# Nanobody replacements against transcription factor Pcc1

The target was transcription factor Pcc1 from Agaricomycotina, or possibly one domain of it: MSEPDAQWHRIVVRIPFASHKHATIAKQTIEVDAELQPQAVKRQLDVDDDTLIGSFETLTVRLARLAVNSFLENIDLVARTLAEFGDDAERGSDKEPAASIPAASR

The starting nanobody, numbered sequentially along its chain, was: DVQLVESGGGLVQAGGSLRLSCAASGFTFNTLLEYWGRQAPGKGREWVSGIFVAAGYTAYASSVKGRFTISRDNAKNTLYLQMNNLKPEDTALYYCARVEKYPGQRPKYYWGQGTQVTVSS

The two are predicted to dock like this:
């Protein structure tokens, strides 16, 4: 049974980015991260103007928390990377990428 | 597990060009980001250029924009950095890095050992 039932929990998370381009990069990057339990978590990603919209339907509240937390972790990674590359990339030549992305010892 | 090996460094006169390669080995999926960093003698590490692999979006530090070009050959699992109009201040150990994200796991970071680039006046 892979269909949602009447007790599915629905959550929508809206994340603004600096531009439509950045929101689209985030969507395309995050889409490759597969769902842990696809029969129990349904995820849809859309971009509206500068906003990335994550829509989730889950069988339990615990699954909703895990799905949303994973999405927010991915957003944080992408946002920190875009800050290094976009307008901040030109200023970010003074920033070590490891300050935004954990570095191996070097 | 992924191993990254840089090559293509060397000694070059100012104004010259070099092409760096970063070959990745091992089975990999879910590569989010690849980038080049560098570390000059007596200085901290500096990011140089990166690419969001799925989106194909590339970006550059202001100090190298217009002179360096990052690219990726997906079939060869290899990242490149074409460096033109090299300057003495580009002298550094250049290293590549990769960020992978797997379901339910924290991001994984991989780093190469680096390849030395020395630009003489």
């Amino acid at each position: 049974m892979s269909e949602p039932d009447a007790q599915w929990h629905r959550i929508v998370v809206r994340i603004p980015f600096a531009s439509h381009k950045h929101a689209t990069i985030a969507k395309q990057t995050i889409e490759v991260d597969a769902e842990l339990q696809p029969q129990a978590v349904k995820r849809q990603l859309d971009v509206d103007d500068d906003t990335l919209i994550g829509s989730f339907e889950t069988l339990t509240v615990r699954l909703a928390r895990l799905a949303v937390n994973s999405f927010l972790e991915n957003i944080d990674l992408v946002a920190r990377t875009l800050a290094e590359f976009g307008d901040d990339a030109e200023r970010g030549s003074d920033k070590e990428p490891a300050a935004s992305i954990p570095a191996a010892s070097r | 597990d992924v191993q990254l090996v840089e090559s293509g460094g060397g000694l070059v006169q100012a104004g010259g060009s070099l092409r760096l390669s970063c070959a990745a080995s091992g089975f990999t999926f879910n590569t989010l980001l690849e980038y080049w960093g560098r570390q000059a003698p007596g200085k901290g590490r500096e990011w140089v250029s990166g690419i969001f692999v799925a989106a194909g979006y590339t970006a550059y530090a202001s100090s190298v924009k217009g002179r360096f070009t990052i690219s990726r050959d997906n079939a060869k699992n290899t990242l490149y950095l074409q460096m033109n109009n090299l300057k003495p201040e580009d002298t550094a150990l250049y290293y590549c890095a990769r960020v992978e994200k797997y379901p339910g796991q924290r991001p994984k970071y991989y780093w190469g050992q680096g390849t030395q680039v020395t630009v003489s006046s």

Every structure and binding effect described here was predicted by computation rather than measured.

## Trial 1: Y to L at position 57

The starting design, the first baseline, had no reliable pose, so the partners of its CDR2 residue Y57 were unknown. Leucine scored below it. The pose remained uncertain, leaving the cost of losing the ring and hydroxyl unexplained.

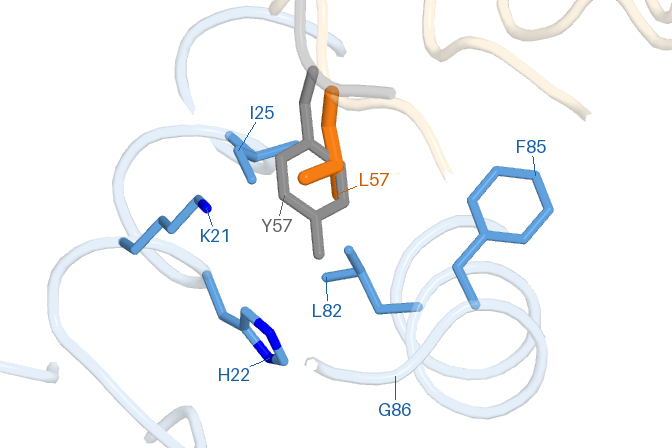
Y to L at position 57, with the old side chain gray, the new one orange and target residues, including K21, I25 and F85, blue. The close-ups each come from a single predicted structure, whose polar contacts are dashed; the text counts only contacts that most of the models share.

## Trial 2: P to V at position 103

Valine replaced a conformationally restricted proline in CDR3. Predicted binding was essentially unchanged, no clear pose emerged, and proline stayed.

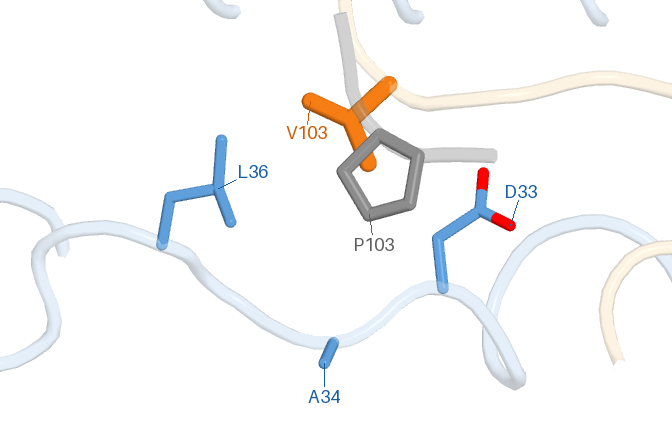
P to V at position 103, with target D33, A34 and L36.

## Trial 3: A to T at position 55

The small A55 in CDR2 became a branched, polar threonine. This was predicted to diminish binding. Extra bulk may have been unwelcome, though there was no dependable pose to check.

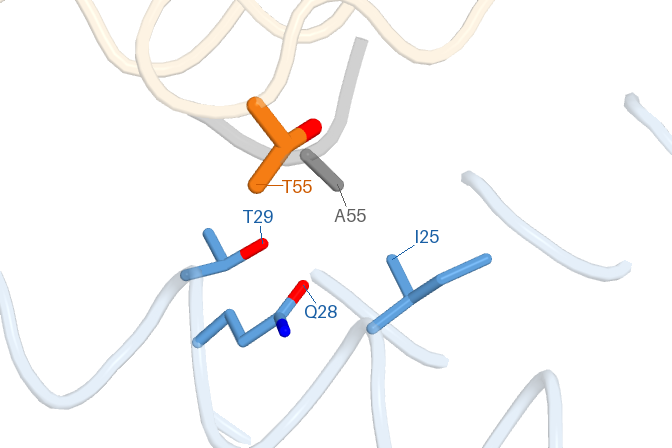
A to T at position 55, with target I25, Q28 and T29.

## Trial 4: A to I at position 54

The neighboring CDR2 alanine gave way to a larger hydrophobic isoleucine. The variant scored below the baseline, with its placement too uncertain to show why.

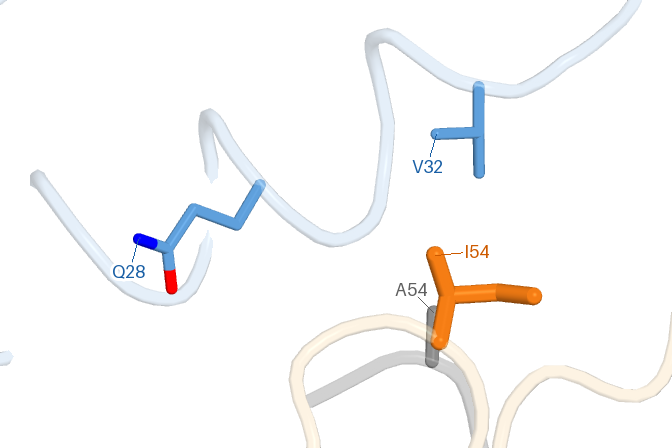
A to I at position 54, with target Q28 and V32.

## Trial 5: F to Y at position 52

This replacement added a hydroxyl to the ring of F52 in CDR2. It was predicted to destabilize the complex. Burying an unpaired hydroxyl can be costly, but the unsettled pose made that only a guess.

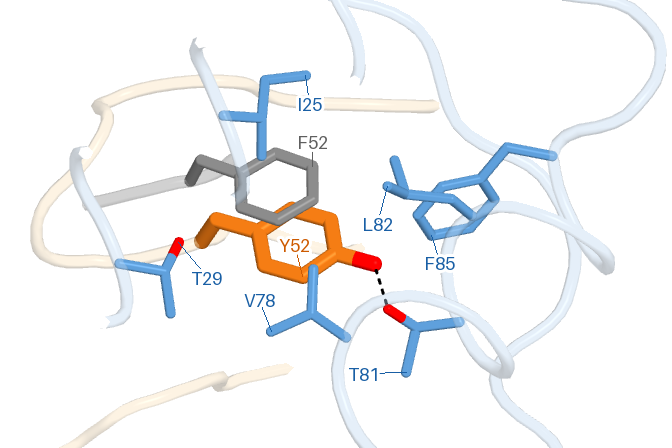
F to Y at position 52, with target I25, V78 and L82.

## Trial 6: Y to P at position 57

Proline took the place of Y57, removing an aromatic ring and a backbone NH. The design scored below the baseline and still lacked a reliable pose. Together with the leucine result, this suggested that tyrosine's side chain mattered.

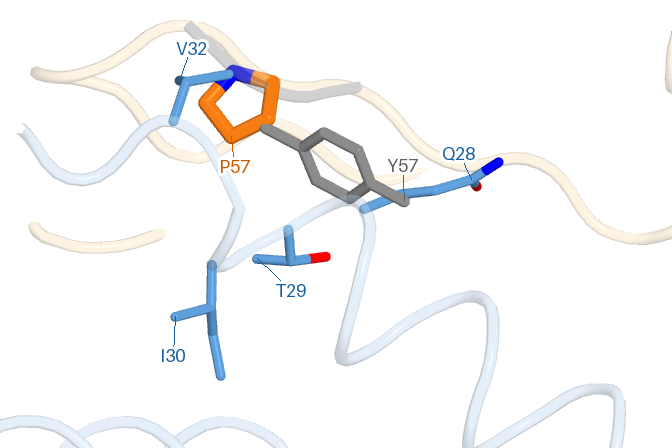
Y to P at position 57, with the old binder overlaid on the new pose beside target Q28, T29, I30 and V32.

## Trial 7: P to R at position 103

A long, positively charged arginine replaced P103. It scored about level with the baseline and was not kept. The pose stayed unresolved, but the position appeared tolerant of quite different side chains.

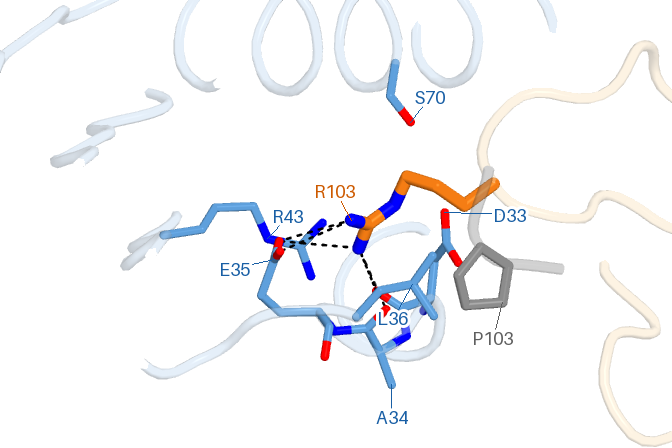
P to R at position 103, with target D33, E35 and L36.

## Trial 8: F to N at position 52

F52 became a smaller, polar asparagine. The replacement was predicted to diminish binding. No trustworthy contacts emerged, although both replacements so far fitted a preference for a nonpolar ring.

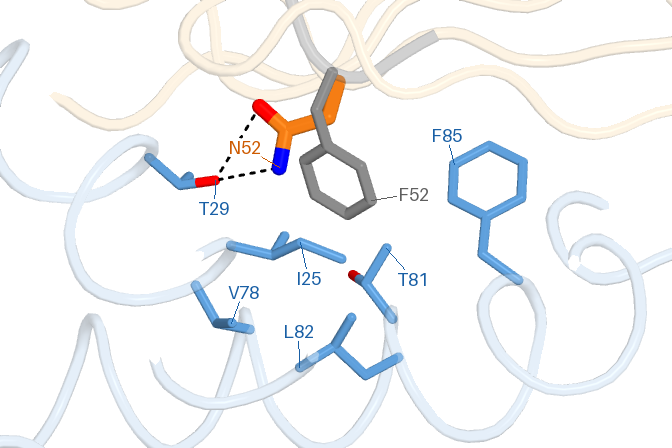
F to N at position 52, with target I25, T81 and F85.

## Trial 9: Y to D at position 109

In CDR3, Y109, whose partners were unknown, became a short, acidic aspartate. This design scored far above the baseline and replaced it. A pose could now be assigned, yet D109 made no consistent contact with the target, so direct contacts did not explain the gain.

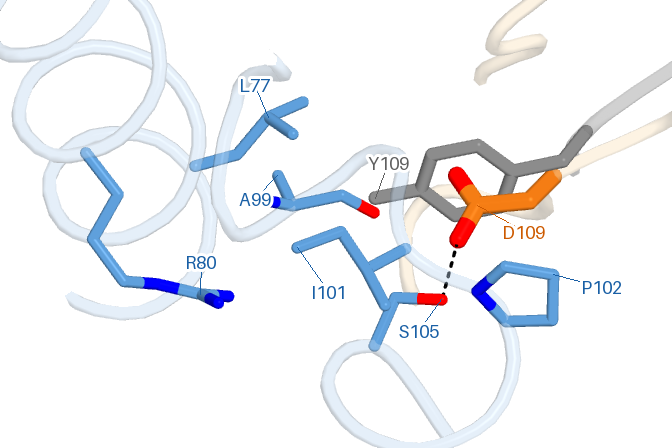
Y to D at position 109, with target L77, R80 and I101.

## Trial 10: L to W at position 32

L32 in CDR1, which rested against target T29, became tryptophan. The replacement was predicted to boost binding and was carried forward.

W32 touched target T29, I30 and N74 and hydrogen-bonded to the T29 backbone. As the pose shifted, binder L33 reached target F85, while binder R106 left target E73. Either the broad indole or the repositioning may have helped in this background.

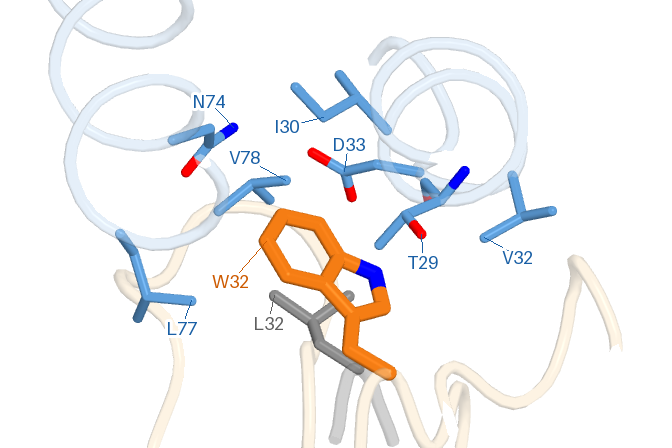
L to W at position 32, with target T29, I30 and N74.

## Trial 11: A to V at position 55

A55 lay against target I25 and Q28 before valine replaced it. The variant scored below the baseline.

Valine kept both partners, but the binder moved, and despite new packing elsewhere its Y57 lost a hydrogen bond to target D87. As with threonine, a branched side chain probably fitted poorly where a methyl group sufficed.

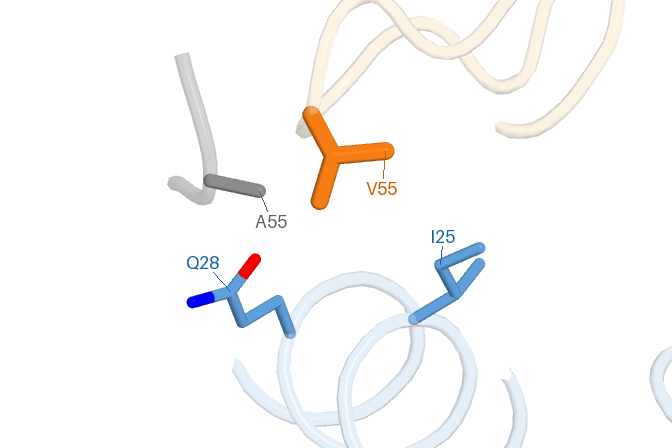
A to V at position 55, with target I25 and Q28.

## Trial 12: N to D at position 30

N30 in CDR1 touched target V32 and hydrogen-bonded to its backbone. Replacing it with aspartate was predicted to destabilize the complex.

D30 kept the packing but lost the bond, plausibly because a carboxylate cannot donate a hydrogen bond as an amide can. The pose also shifted, and the bond between binder Y57 and target D87 disappeared.

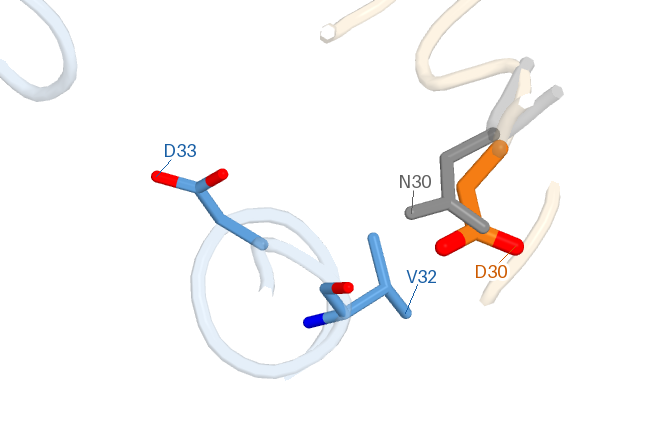
N to D at position 30, with target V32 and D33.

## Trial 13: F to L at position 52

In the baseline, F52 sat among the target's helical residues I25, T81, L82 and F85. With leucine there, the design scored far below the baseline.

L52 reached only I25 and T81. Binder W32 and Y57 lost their hydrogen bonds, and binder L33 parted from target F85. Hydrophobicity alone seemed insufficient: this patch apparently needed phenylalanine's size and flat shape without added polarity.

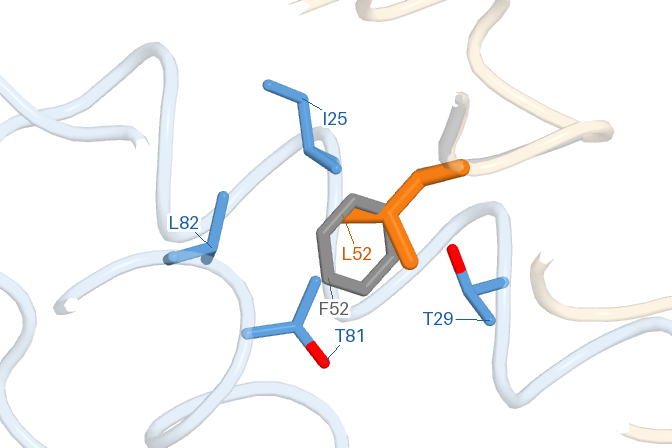
F to L at position 52, with the old binder overlaid on the new pose beside target I25, T29, T81 and L82.

## Trial 14: L to I at position 33

L33 in CDR1, which contacted target T81 and F85, became its isomer isoleucine. This was predicted to stabilize the complex and joined the baseline.

I33 retained only T81, but binder W32 gained target V78 and binder V99 gained target L77. Branching nearer the backbone may have let surrounding residues settle against that helix.

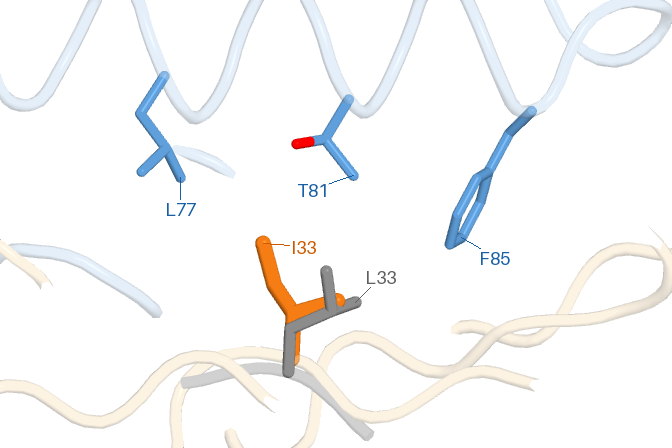
L to I at position 33, with target L77, T81 and F85.

## Trial 15: W to L at position 32

W32, which hydrogen-bonded to target T29 and touched T29, I30, N74 and V78, reverted to leucine. The result scored about level with the baseline, and tryptophan stayed.

Leucine touched only T29, but in a shifted pose binder I33 met target L77 and binder R106 met target E73. These contacts may have compensated, making tryptophan less important once I33 was present.

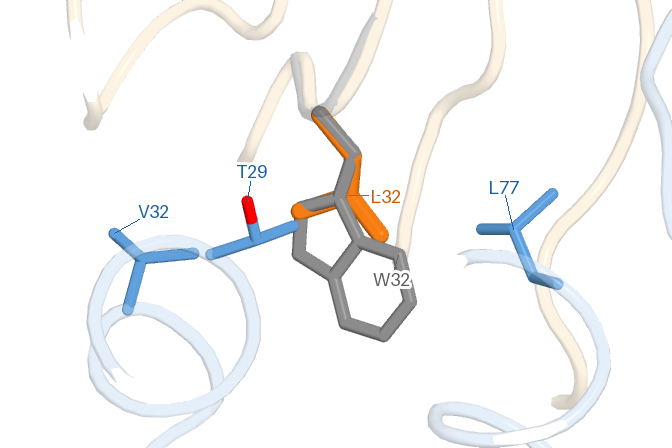
W to L at position 32, with the old binder overlaid on the new pose beside target T29, V32 and L77.

## Trial 16: P to Y at position 107

P107 in CDR3 leaned on target L77. Tyrosine in its place was predicted to boost binding, giving a new baseline.

Y107 kept the same partner, which binder W32 and I33 now also touched. W32 additionally gained target D33 and lost V78. The larger ring or freer backbone may have helped the binder close around the hydrophobic L77.

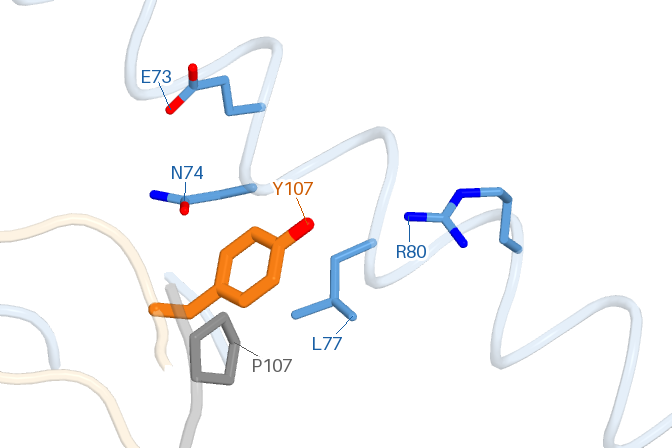
P to Y at position 107, with target E73, N74, L77 and R80.

## Trial 17: A to L at position 59

A59 in CDR2, in contact with target F85, was enlarged to leucine. Predicted binding hardly changed, so alanine remained.

L59 added target L82, and the shifted pose brought binder R45, W47 and W111 against target I101. However, binder F52 lost target T29 and F85, and binder Y57 lost L82. The gains and losses plausibly cancelled.

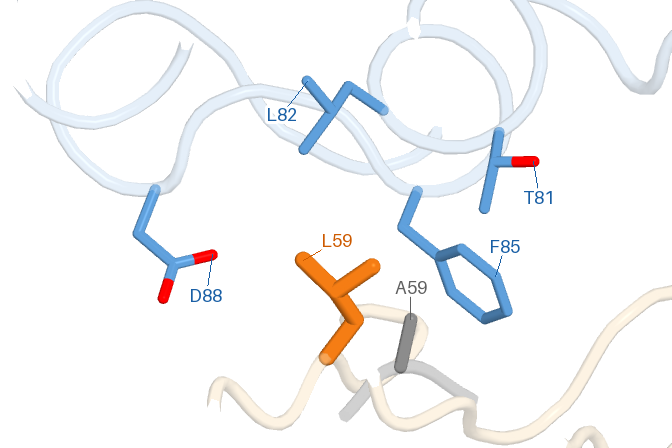
A to L at position 59, with target T81, L82, F85 and D88.

## Trial 18: R to Y at position 106

The binder's R106 in CDR3 only grazed target E73. Exchanging it for tyrosine was predicted to diminish binding sharply.

Y106 found no lasting partner. Binder Q105 and Y107 gained contacts, but W32 lost its hydrogen bond to target T29 and I33 lost target L77. Arginine may have supplied favorable charge or supported the loop, since its slight contact hardly explained so large an effect.

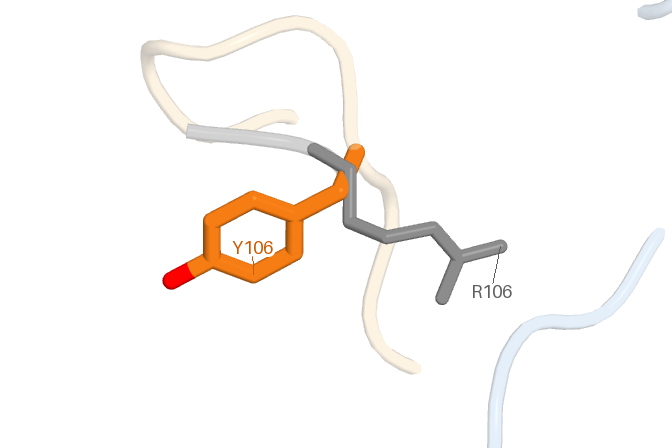
R to Y at position 106, with the old binder overlaid on the new pose and no target residue near enough to draw.

## Trial 19: W to F at position 32

W32 now touched target T29, I30, D33, N74 and L77 and hydrogen-bonded to the T29 backbone. Phenylalanine scored about the same and was not adopted.

F32 kept those packing partners and added target V32, while binder P103 lost target A34. Phenylalanine cannot make the indole's hydrogen bond, which suggested that the bond was dispensable.

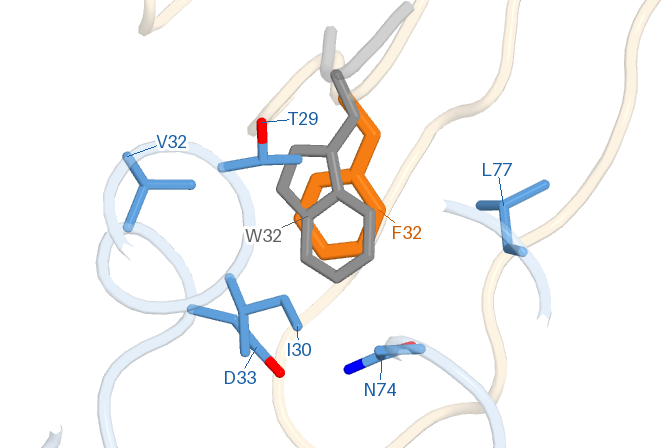
W to F at position 32, with target T29, I30, V32, D33, N74 and L77.

## What the predictions favored against Pcc1

The best design came from trial 16 and scored far above the start: DVQLVESGGGLVQAGGSLRLSCAASGFTFNTWIEYWGRQAPGKGREWVSGIFVAAGYTAYASSVKGRFTISRDNAKNTLYLQMNNLKPEDTALYYCARVEKYPGQRYKDYWGQGTQVTVSS

It carried Y to D at position 109, L to W at position 32, L to I at position 33 and P to Y at position 107.

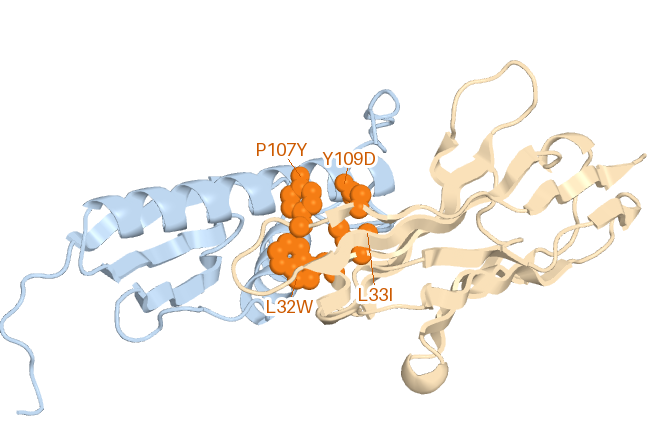
The final complex, with the target pale blue, the binder pale orange and side chains that differ from the start as orange spheres.

The confidently modelled interface centered on hydrophobic packing against the target's helices. The predictions favored phenylalanine at binder position 52, amid target I25, T29, V78, T81, L82 and F85, supported by small alanines at 54 and 55 and tyrosine at 57. Around target L77, they favored isoleucine at 33 and tyrosine at 107. Position 32 accepted tryptophan, phenylalanine or leucine once I33 was present.

Among polar residues, they favored a hydrogen-bond donor at 30, arginine at 106 and aspartate at 109, which in the final model touched the target's own R106. Binder K65 and K101 formed salt bridges with target D88 and D33, respectively, though neither was varied.

Positions 59 and 103 tolerated the replacements tried without benefit. The predictions argued against branched bulk at 54 or 55, a smaller or more polar residue at 52, leucine or proline at 57, aspartate at 30 and tyrosine at 106.